The target was a DUF4176 domain-containing protein from Bacillaceae.

Target sequence: MQFSKEKLLPNGSIVLLKGGTKKIVIYGRKQLLMVEEPVMYDYIGCFYPEGYIDPDYTFVFNHDAIEEIIFVGFVDEEEEAFVGMLN

Starting nanobody (VHH), numbered sequentially along the chain: DVQLVESGGGLVQAGGSLRVSCAASGRTDSLNTMGWFRQAPGKEREFVAAITLSTGKTYYADSVKGRFTISRDSAKNTVYLQMNSLKPEDTAVYYCAAITVVPLRFSPEFADLAYWGQGTQVTVSS

This is the structural model for those sequences.
């Protein structure tokens, strides 16, 4: 099933970003980056296959940065309910 | 889709200054960080400086701190690298890079997510 531009991908999804050649893993949604002014991003991710290491290898981005969805993560009733609360 | 064009490279004497620029064109609305890498002959490409477009936060390699300044214009699609107190060790091809993410902490590993320019040669003579 293909996700629309407006739907959040589930955790565990693997994507390629525009301009990028390295796959990344999504592990959070609707992340608030608290620098000097708070900014909310659709996703937080890390590199595939390495996974989370530390903040030096971690980044936030929006859905419009995605070039290709390689793998859509696990979805069940818990995921659907959680995403409904985020929207 | 995104093109990056560097300009402003050249030959300069040690102790001198030079400014290089990078203009981004095409589908640039998803870009969030732009910066510079350099590669000298026989060496690996190394990070120089970056700026996050959404926050304005800047990052520098230790070897250039206090000498180089990265900045952007009001259009947010052009970045500049002001290079002061140049040394022969700064001789390299300088590459512009642009990425769609905002890093939590900047790392050279983000080069794997980047669009790249063709490079501009900077040569510092003694």
């Amino acid at each position: 099933m293909q996700f629309s531009k407006e739907k959040l991908l589930p955790n565990g999804s693997i994507v390629l970003l525009k301009g990028g050649t390295k796959k990344i893993v999504i592990y959070g949604r609707k992340q608030l980056l608290m620098v000097e002014e708070p900014v909310m991003y659709d996703y937080i991710g890390c590199f595939y296959p390495e996974g989370y290491i530390d903040p030096d290898y971690t980044f936030v981005f929006n859905h419009d940065a995605i070039e290709e969805i390689i793998f859509v993560g696990f979805v069940d009733e818990e995921e659907e309910a959680f995403v409904g609360m985020l929207n | 889709d995104v093109q990056l064009v560097e300009s402003g490279g050249g030959l300069v004497q040690a102790g001198g200054s030079l400014r290089v620029s990078c203009a981004a064109s095409g589908r640039t609305d998803s870009l969030n960080t732009m910066g510079w890498f350099r590669q000298a002959p026989g060496k690996e490409r190394e990070f120089v400086a970056a700026i996050t477009l959404s926050t304005g936060k800047t990052y520098y390699a230790d070897s250039v701190k206090g000498r180089f300044t990265i900045s952007r214009d009001s259009a947010k699609n052009t970045v500049y690298l002001q290079m002061n107190s140049l040394k022969p060790e700064d001789t390299a091809v300088y590459y512009c890079a642009a990425i769609t993410v905002v890093p939590l902490r900047f790392s050279p590993e983000f080069a794997d997510l980047a669009y790249w320019g063709q490079g501009t040669q900077v040569t510092v003579s003694s």

All structures and binding outcomes described here were predicted computationally, and none was measured.

## Design 1: A114→F

The A114→F mutation in the binder's CDR3 sharply lowered predicted affinity relative to the starting nanobody, which remained the baseline. A114 had only grazed G19 and G20 in a target loop, and with phenylalanine the complex could not be modelled reliably. A large ring may not fit where the binder runs so close to the target's backbone.

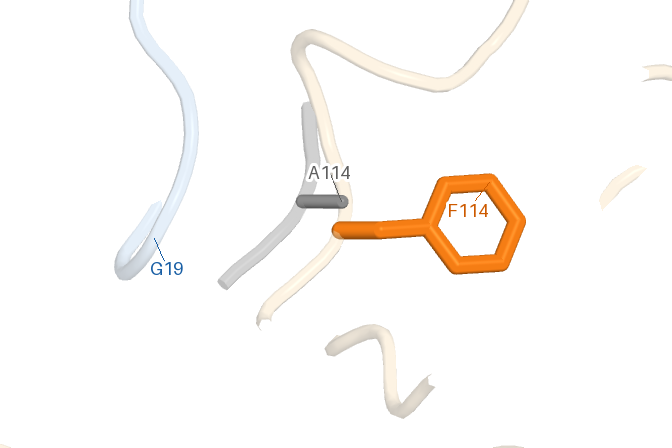
The A114→F site is shown beside target G19, with the old side chain in gray, the new one in orange and the target in blue. Dashes in these pictures mark polar contacts in a single prediction; the text follows the consensus of the predictions, so the two can differ.

## Design 2: F110→G

With F110→G in CDR3, predicted binding fell far below the baseline. F110 had rested against the target's F47, D56, Y57 and F59, a largely aromatic surface well suited to a phenyl ring. The glycine variant had no dependable binding arrangement. Removing the ring probably left this surface uncovered and may also have loosened the binder's loop.

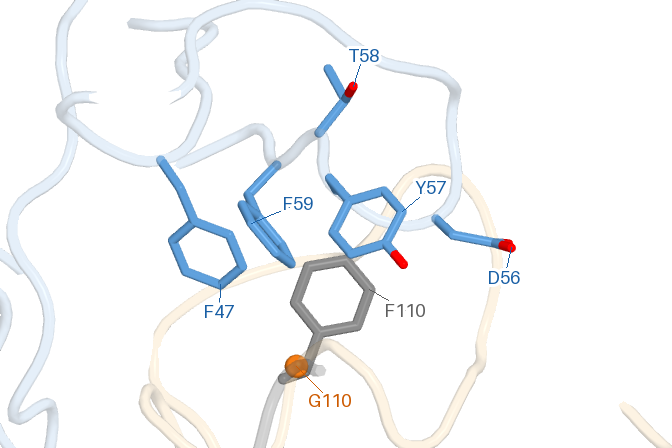
F110→G is shown with target F47, D56, Y57, T58 and F59.

## Design 3: V102→L

The V102→L variant was predicted to be a much weaker binder than the baseline. In CDR3, V102 lay against target Y41 and V60 and formed a main-chain hydrogen bond with V60. Leucine kept these interactions and also reached target L33, but binder S54 lost its hydrogen bond to Y41 and binder R105 lost contact with target P55. The longer side chain may have shifted the binder enough to outweigh the extra hydrophobic contact.

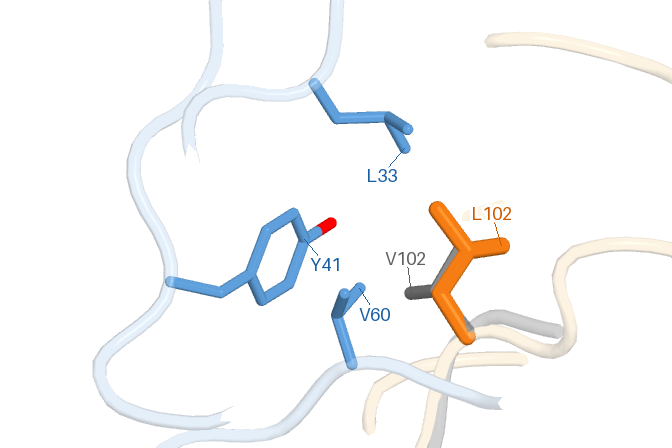
V102→L is shown with target L33, Y41 and V60.

## Design 4: S107→K

According to the prediction, the S107→K variant bound better than the baseline. In CDR3, serine had simply touched target D56, whereas lysine formed a salt bridge with it and also lay along Y57. A long, positively charged side chain plausibly suits an acid next to an aromatic ring. Elsewhere, binder D112 gained a main-chain hydrogen bond with target K22, while binder L104 and R105 lost packing against target T58 and P55, respectively. This design became the baseline.

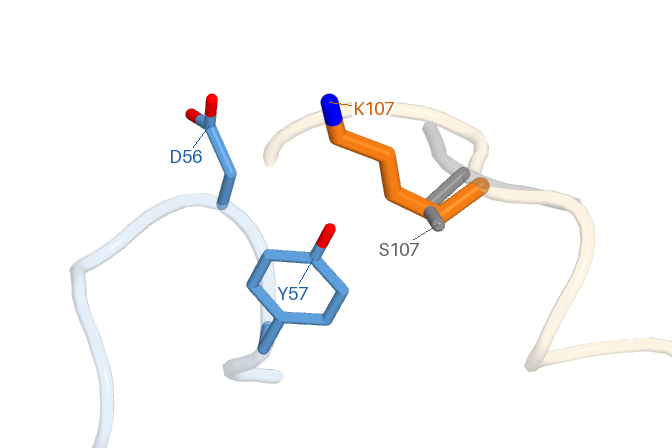
S107→K is shown with target D56 and Y57.

## Design 5: N32→L

Against the new baseline, N32→L came out ahead on predicted affinity. The CDR1 asparagine had made only marginal contact with target Y41, whereas leucine settled against it, probably because a nonpolar side chain better complements the ring. Nearby, binder S30 gained hydrogen bonds to target K18 and the backbone of D64. The mutation was carried forward with S107→K.

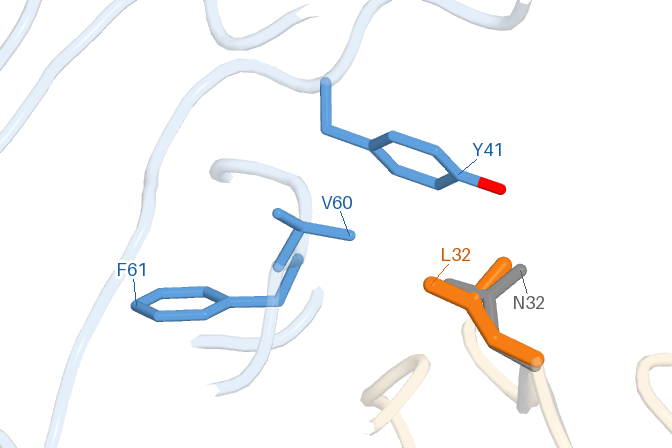
N32→L is shown with target Y41, V60 and F61.

## Design 6: R105→K

For the R105→K variant, the computed strength of binding stayed about the same. Both side chains lay against target D56 from CDR3, and both are long and positively charged, which probably made them interchangeable beside this acid. The baseline retained arginine.

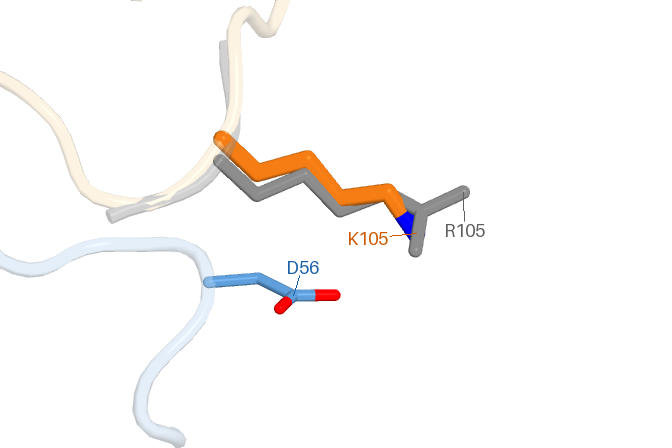
R105→K is shown with target D56.

## Design 7: S30→T

The S30→T mutation in CDR1 left predicted affinity essentially unchanged. Serine had touched target D64 and formed hydrogen bonds to its backbone and to target K18. Threonine kept the D64 contact without those bonds, suggesting that they contributed little or that their loss was offset. Serine was retained.

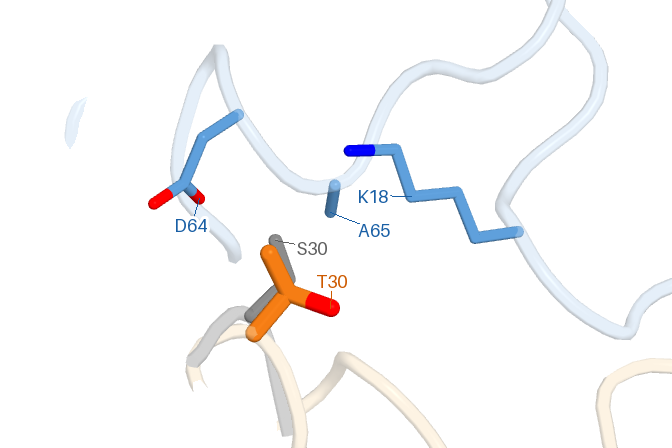
S30→T is shown with target K18, D64 and A65.

## Design 8: L113→Y

With L113→Y in CDR3, modelled binding dropped far below the baseline. Leucine had nestled against target F47 and F59. Tyrosine kept F47 but left F59, instead contacting target L17, K22 and I24 and hydrogen bonding to the K22 backbone. Binder S30 also lost its hydrogen bonds, and binder T100 lost contact with target K18. The larger, more polar side chain apparently could not take leucine's place against the paired rings, and its new contacts did not compensate.

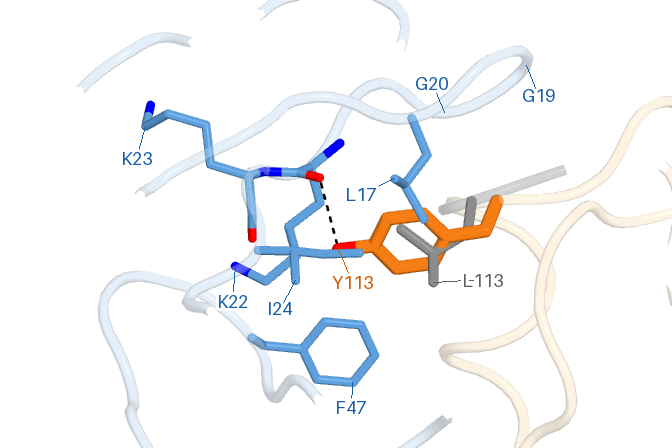
L113→Y is shown with target L17, G19, G20, K22, K23, I24 and F47.

## Design 9: V101→I

The V101→I variant was predicted to bind about as well as the baseline. Both branched, nonpolar side chains rested against target F59 and F61, although binder T100 lost contact with target K18 in the variant. This CDR3 position seemed to have room for an extra methyl group without benefiting from it, and valine was kept.

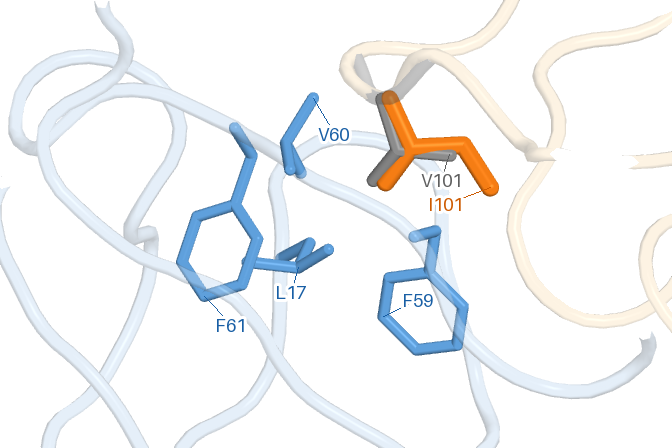
V101→I is shown with target L17, F59, V60 and F61.

## Design 10: P108→N

The prediction had the P108→N variant binding better than the baseline. Neither residue at this CDR3 position made persistent contact with the target, so the contacts did not explain the gain. One possibility is that releasing proline's backbone constraint let the loop sit more favorably. The mutation joined S107→K and N32→L in the baseline.

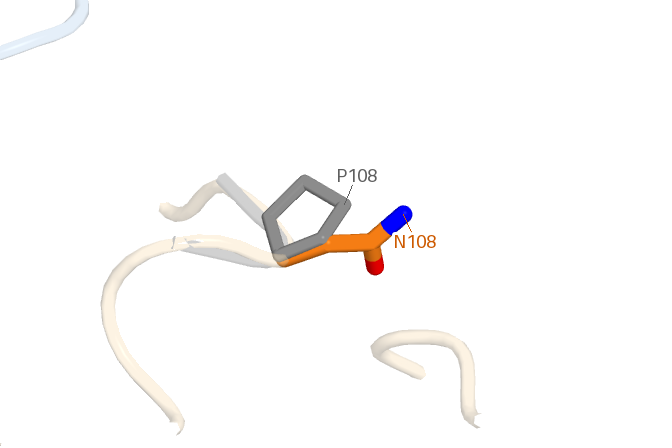
P108→N is shown with no target residue near enough to be drawn.

## Design 11: D112→I

Against this baseline, D112→I lost heavily on predicted affinity. Binder D112 had hydrogen bonded through its main chain to target T21 and K22 and lay against K22. No reliable complex was obtained with isoleucine. Although the hydrogen bonds came from the backbone, a branched, nonpolar residue may disfavor the CDR3 shape that they require, and it also removes a negative charge beside the target lysine.

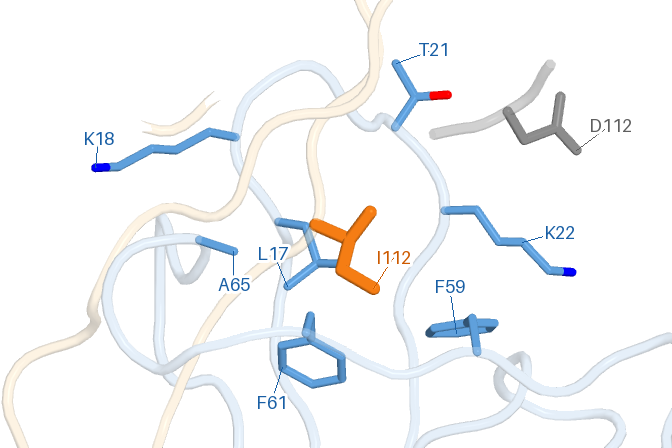
D112→I is shown laid onto the earlier design's pose, with target L17, K18, T21, K22, F59, F61 and A65.

## Design 12: L113→P

For the L113→P variant, the predicted strength of binding shrank greatly. Proline gave up leucine's contacts with target F47 and F59 and sat against L17, G19 and G20. Binder T55 and L104 gained contacts with target V39 and T58, respectively, and binder D112 gained a hydrogen bond to the target's T21 backbone. As with tyrosine, however, the binder's S30 hydrogen bonds and T100 contact with target K18 disappeared. Both substitutions suggested that leucine's fit against the paired phenylalanines helps to seat the binder.

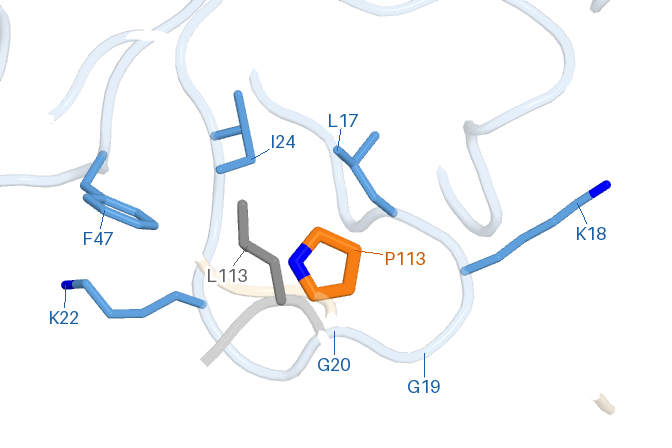
L113→P is shown with target L17, K18, G19, G20, K22, I24 and F47.

## Design 13: S30→Y

The S30→Y mutation greatly reduced predicted affinity. Tyrosine leaned against target K18 but lost serine's hydrogen bonds and its contact with target D64. In CDR3, binder K107 lost contact with target Y57, and binder D112 lost hydrogen bonds to target T21 and K22. Since threonine had shed the serine hydrogen bonds without a clear penalty, the likelier cause was the ring's bulk displacing the binder.

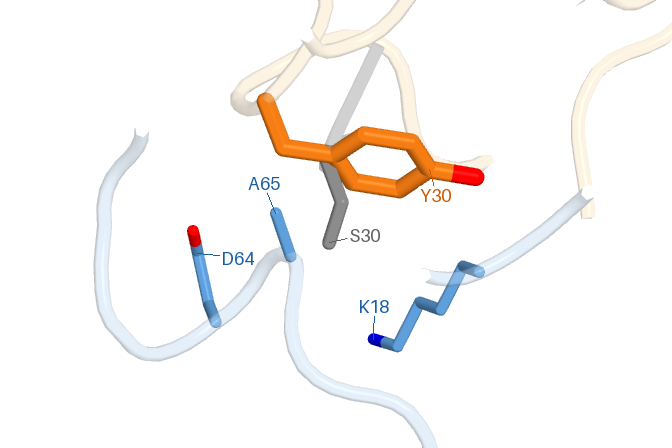
S30→Y is shown with target K18, D64 and A65.

## Design 14: S54→E

With S54→E in CDR2, predicted binding was about level with the baseline. The hydrogen bond from S54 to target Y41 in the starting design was no longer a stable feature, and glutamate made no lasting contact either. The added charge probably remained in solvent, and the mutation was not adopted.

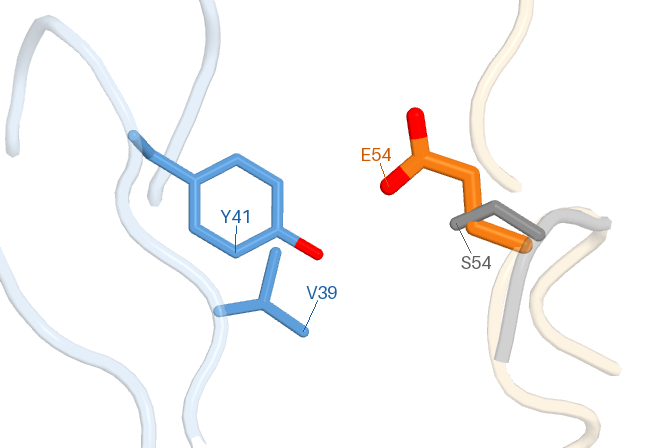
S54→E is shown with target V39 and Y41.

## Design 15: L104→Y

Compared with the baseline, the L104→Y variant was predicted to be the weaker binder. Like leucine, tyrosine touched target P55 from CDR3 and formed a main-chain hydrogen bond with T58, so the local contacts did not account for the decline. Binder T100 lost contact with target K18 and binder D112 lost a hydrogen bond to target T21, hinting that the ring had nudged the loop.

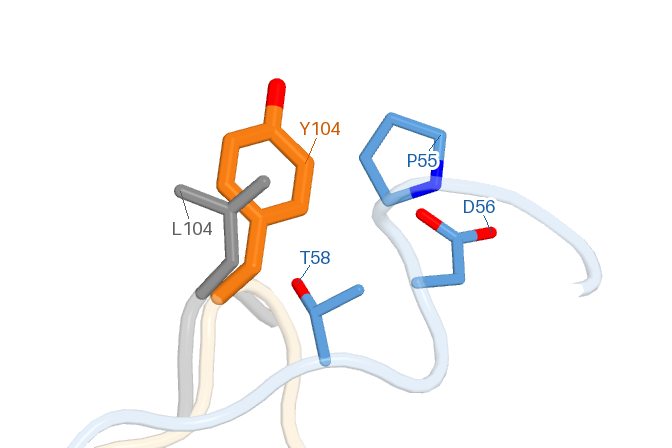
L104→Y is shown with target P55, D56 and T58.

## Design 16: F110→I

According to the prediction, the F110→I variant bound far worse than the baseline. Phenylalanine had lain against target F47 and F59, whereas isoleucine held no stable contact. Binder L104 and L113 gained contacts with target T58 and I24, respectively, but binder K107 lost target Y57, and binder D112 lost its packing and main-chain bond with target K22. Together with the glycine variant, this suggested that the site needs the reach and flat face of a ring, and that hydrophobicity alone is insufficient.

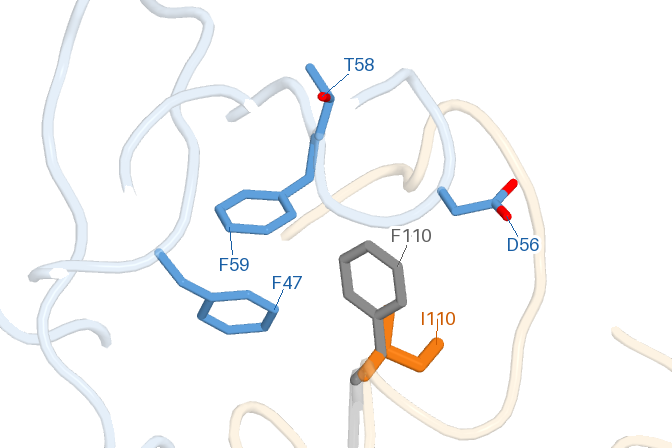
F110→I is shown with target F47, D56, T58 and F59.

## Final design and interface requirements

The best design overall was design 10, which carried N32→L, S107→K and P108→N. It was predicted to bind far better than the starting nanobody, and its interface was modelled with confidence.

Final sequence: DVQLVESGGGLVQAGGSLRVSCAASGRTDSLLTMGWFRQAPGKEREFVAAITLSTGKTYYADSVKGRFTISRDSAKNTVYLQMNSLKPEDTAVYYCAAITVVPLRFKNEFADLAYWGQGTQVTVSS

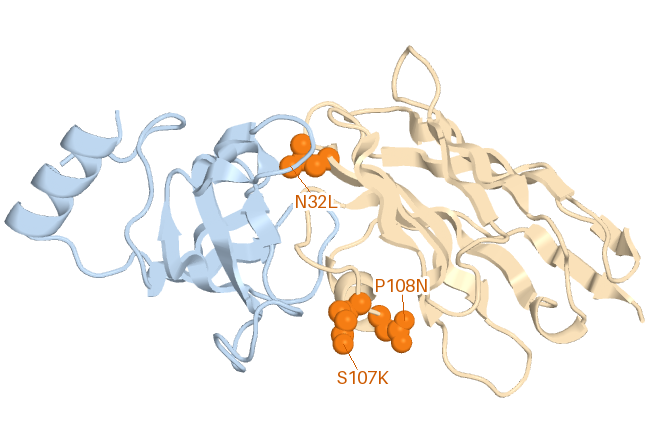
The whole final complex is shown with the target in pale blue, the binder in pale orange and the side chains that differ from the start as orange spheres.

The predictions favored an interface carried mainly by CDR3, with closely fitting nonpolar side chains on the target's strands. Target F47 and F59 were best served by phenylalanine at binder position 110 and leucine at 113, while F59 and F61 accepted valine or isoleucine at 101. Target Y41 suited valine at 102 and leucine at 32. Main-chain hydrogen bonds from binder V102, L104 and D112 tied the loop to target V60, T58, and T21 and K22, respectively.

Around this core, the predictions favored positive charge facing target D56, with lysine at binder position 107 and arginine or lysine at 105. They also favored aspartate at 112, a small residue at 30 and 114, and asparagine over proline at 108. The changes to avoid were added bulk at 30, 102, 104, 113 or 114, proline at 113, isoleucine at 112 and loss of the ring at 110. New contacts did not ensure better predicted binding when established ones were lost along with them.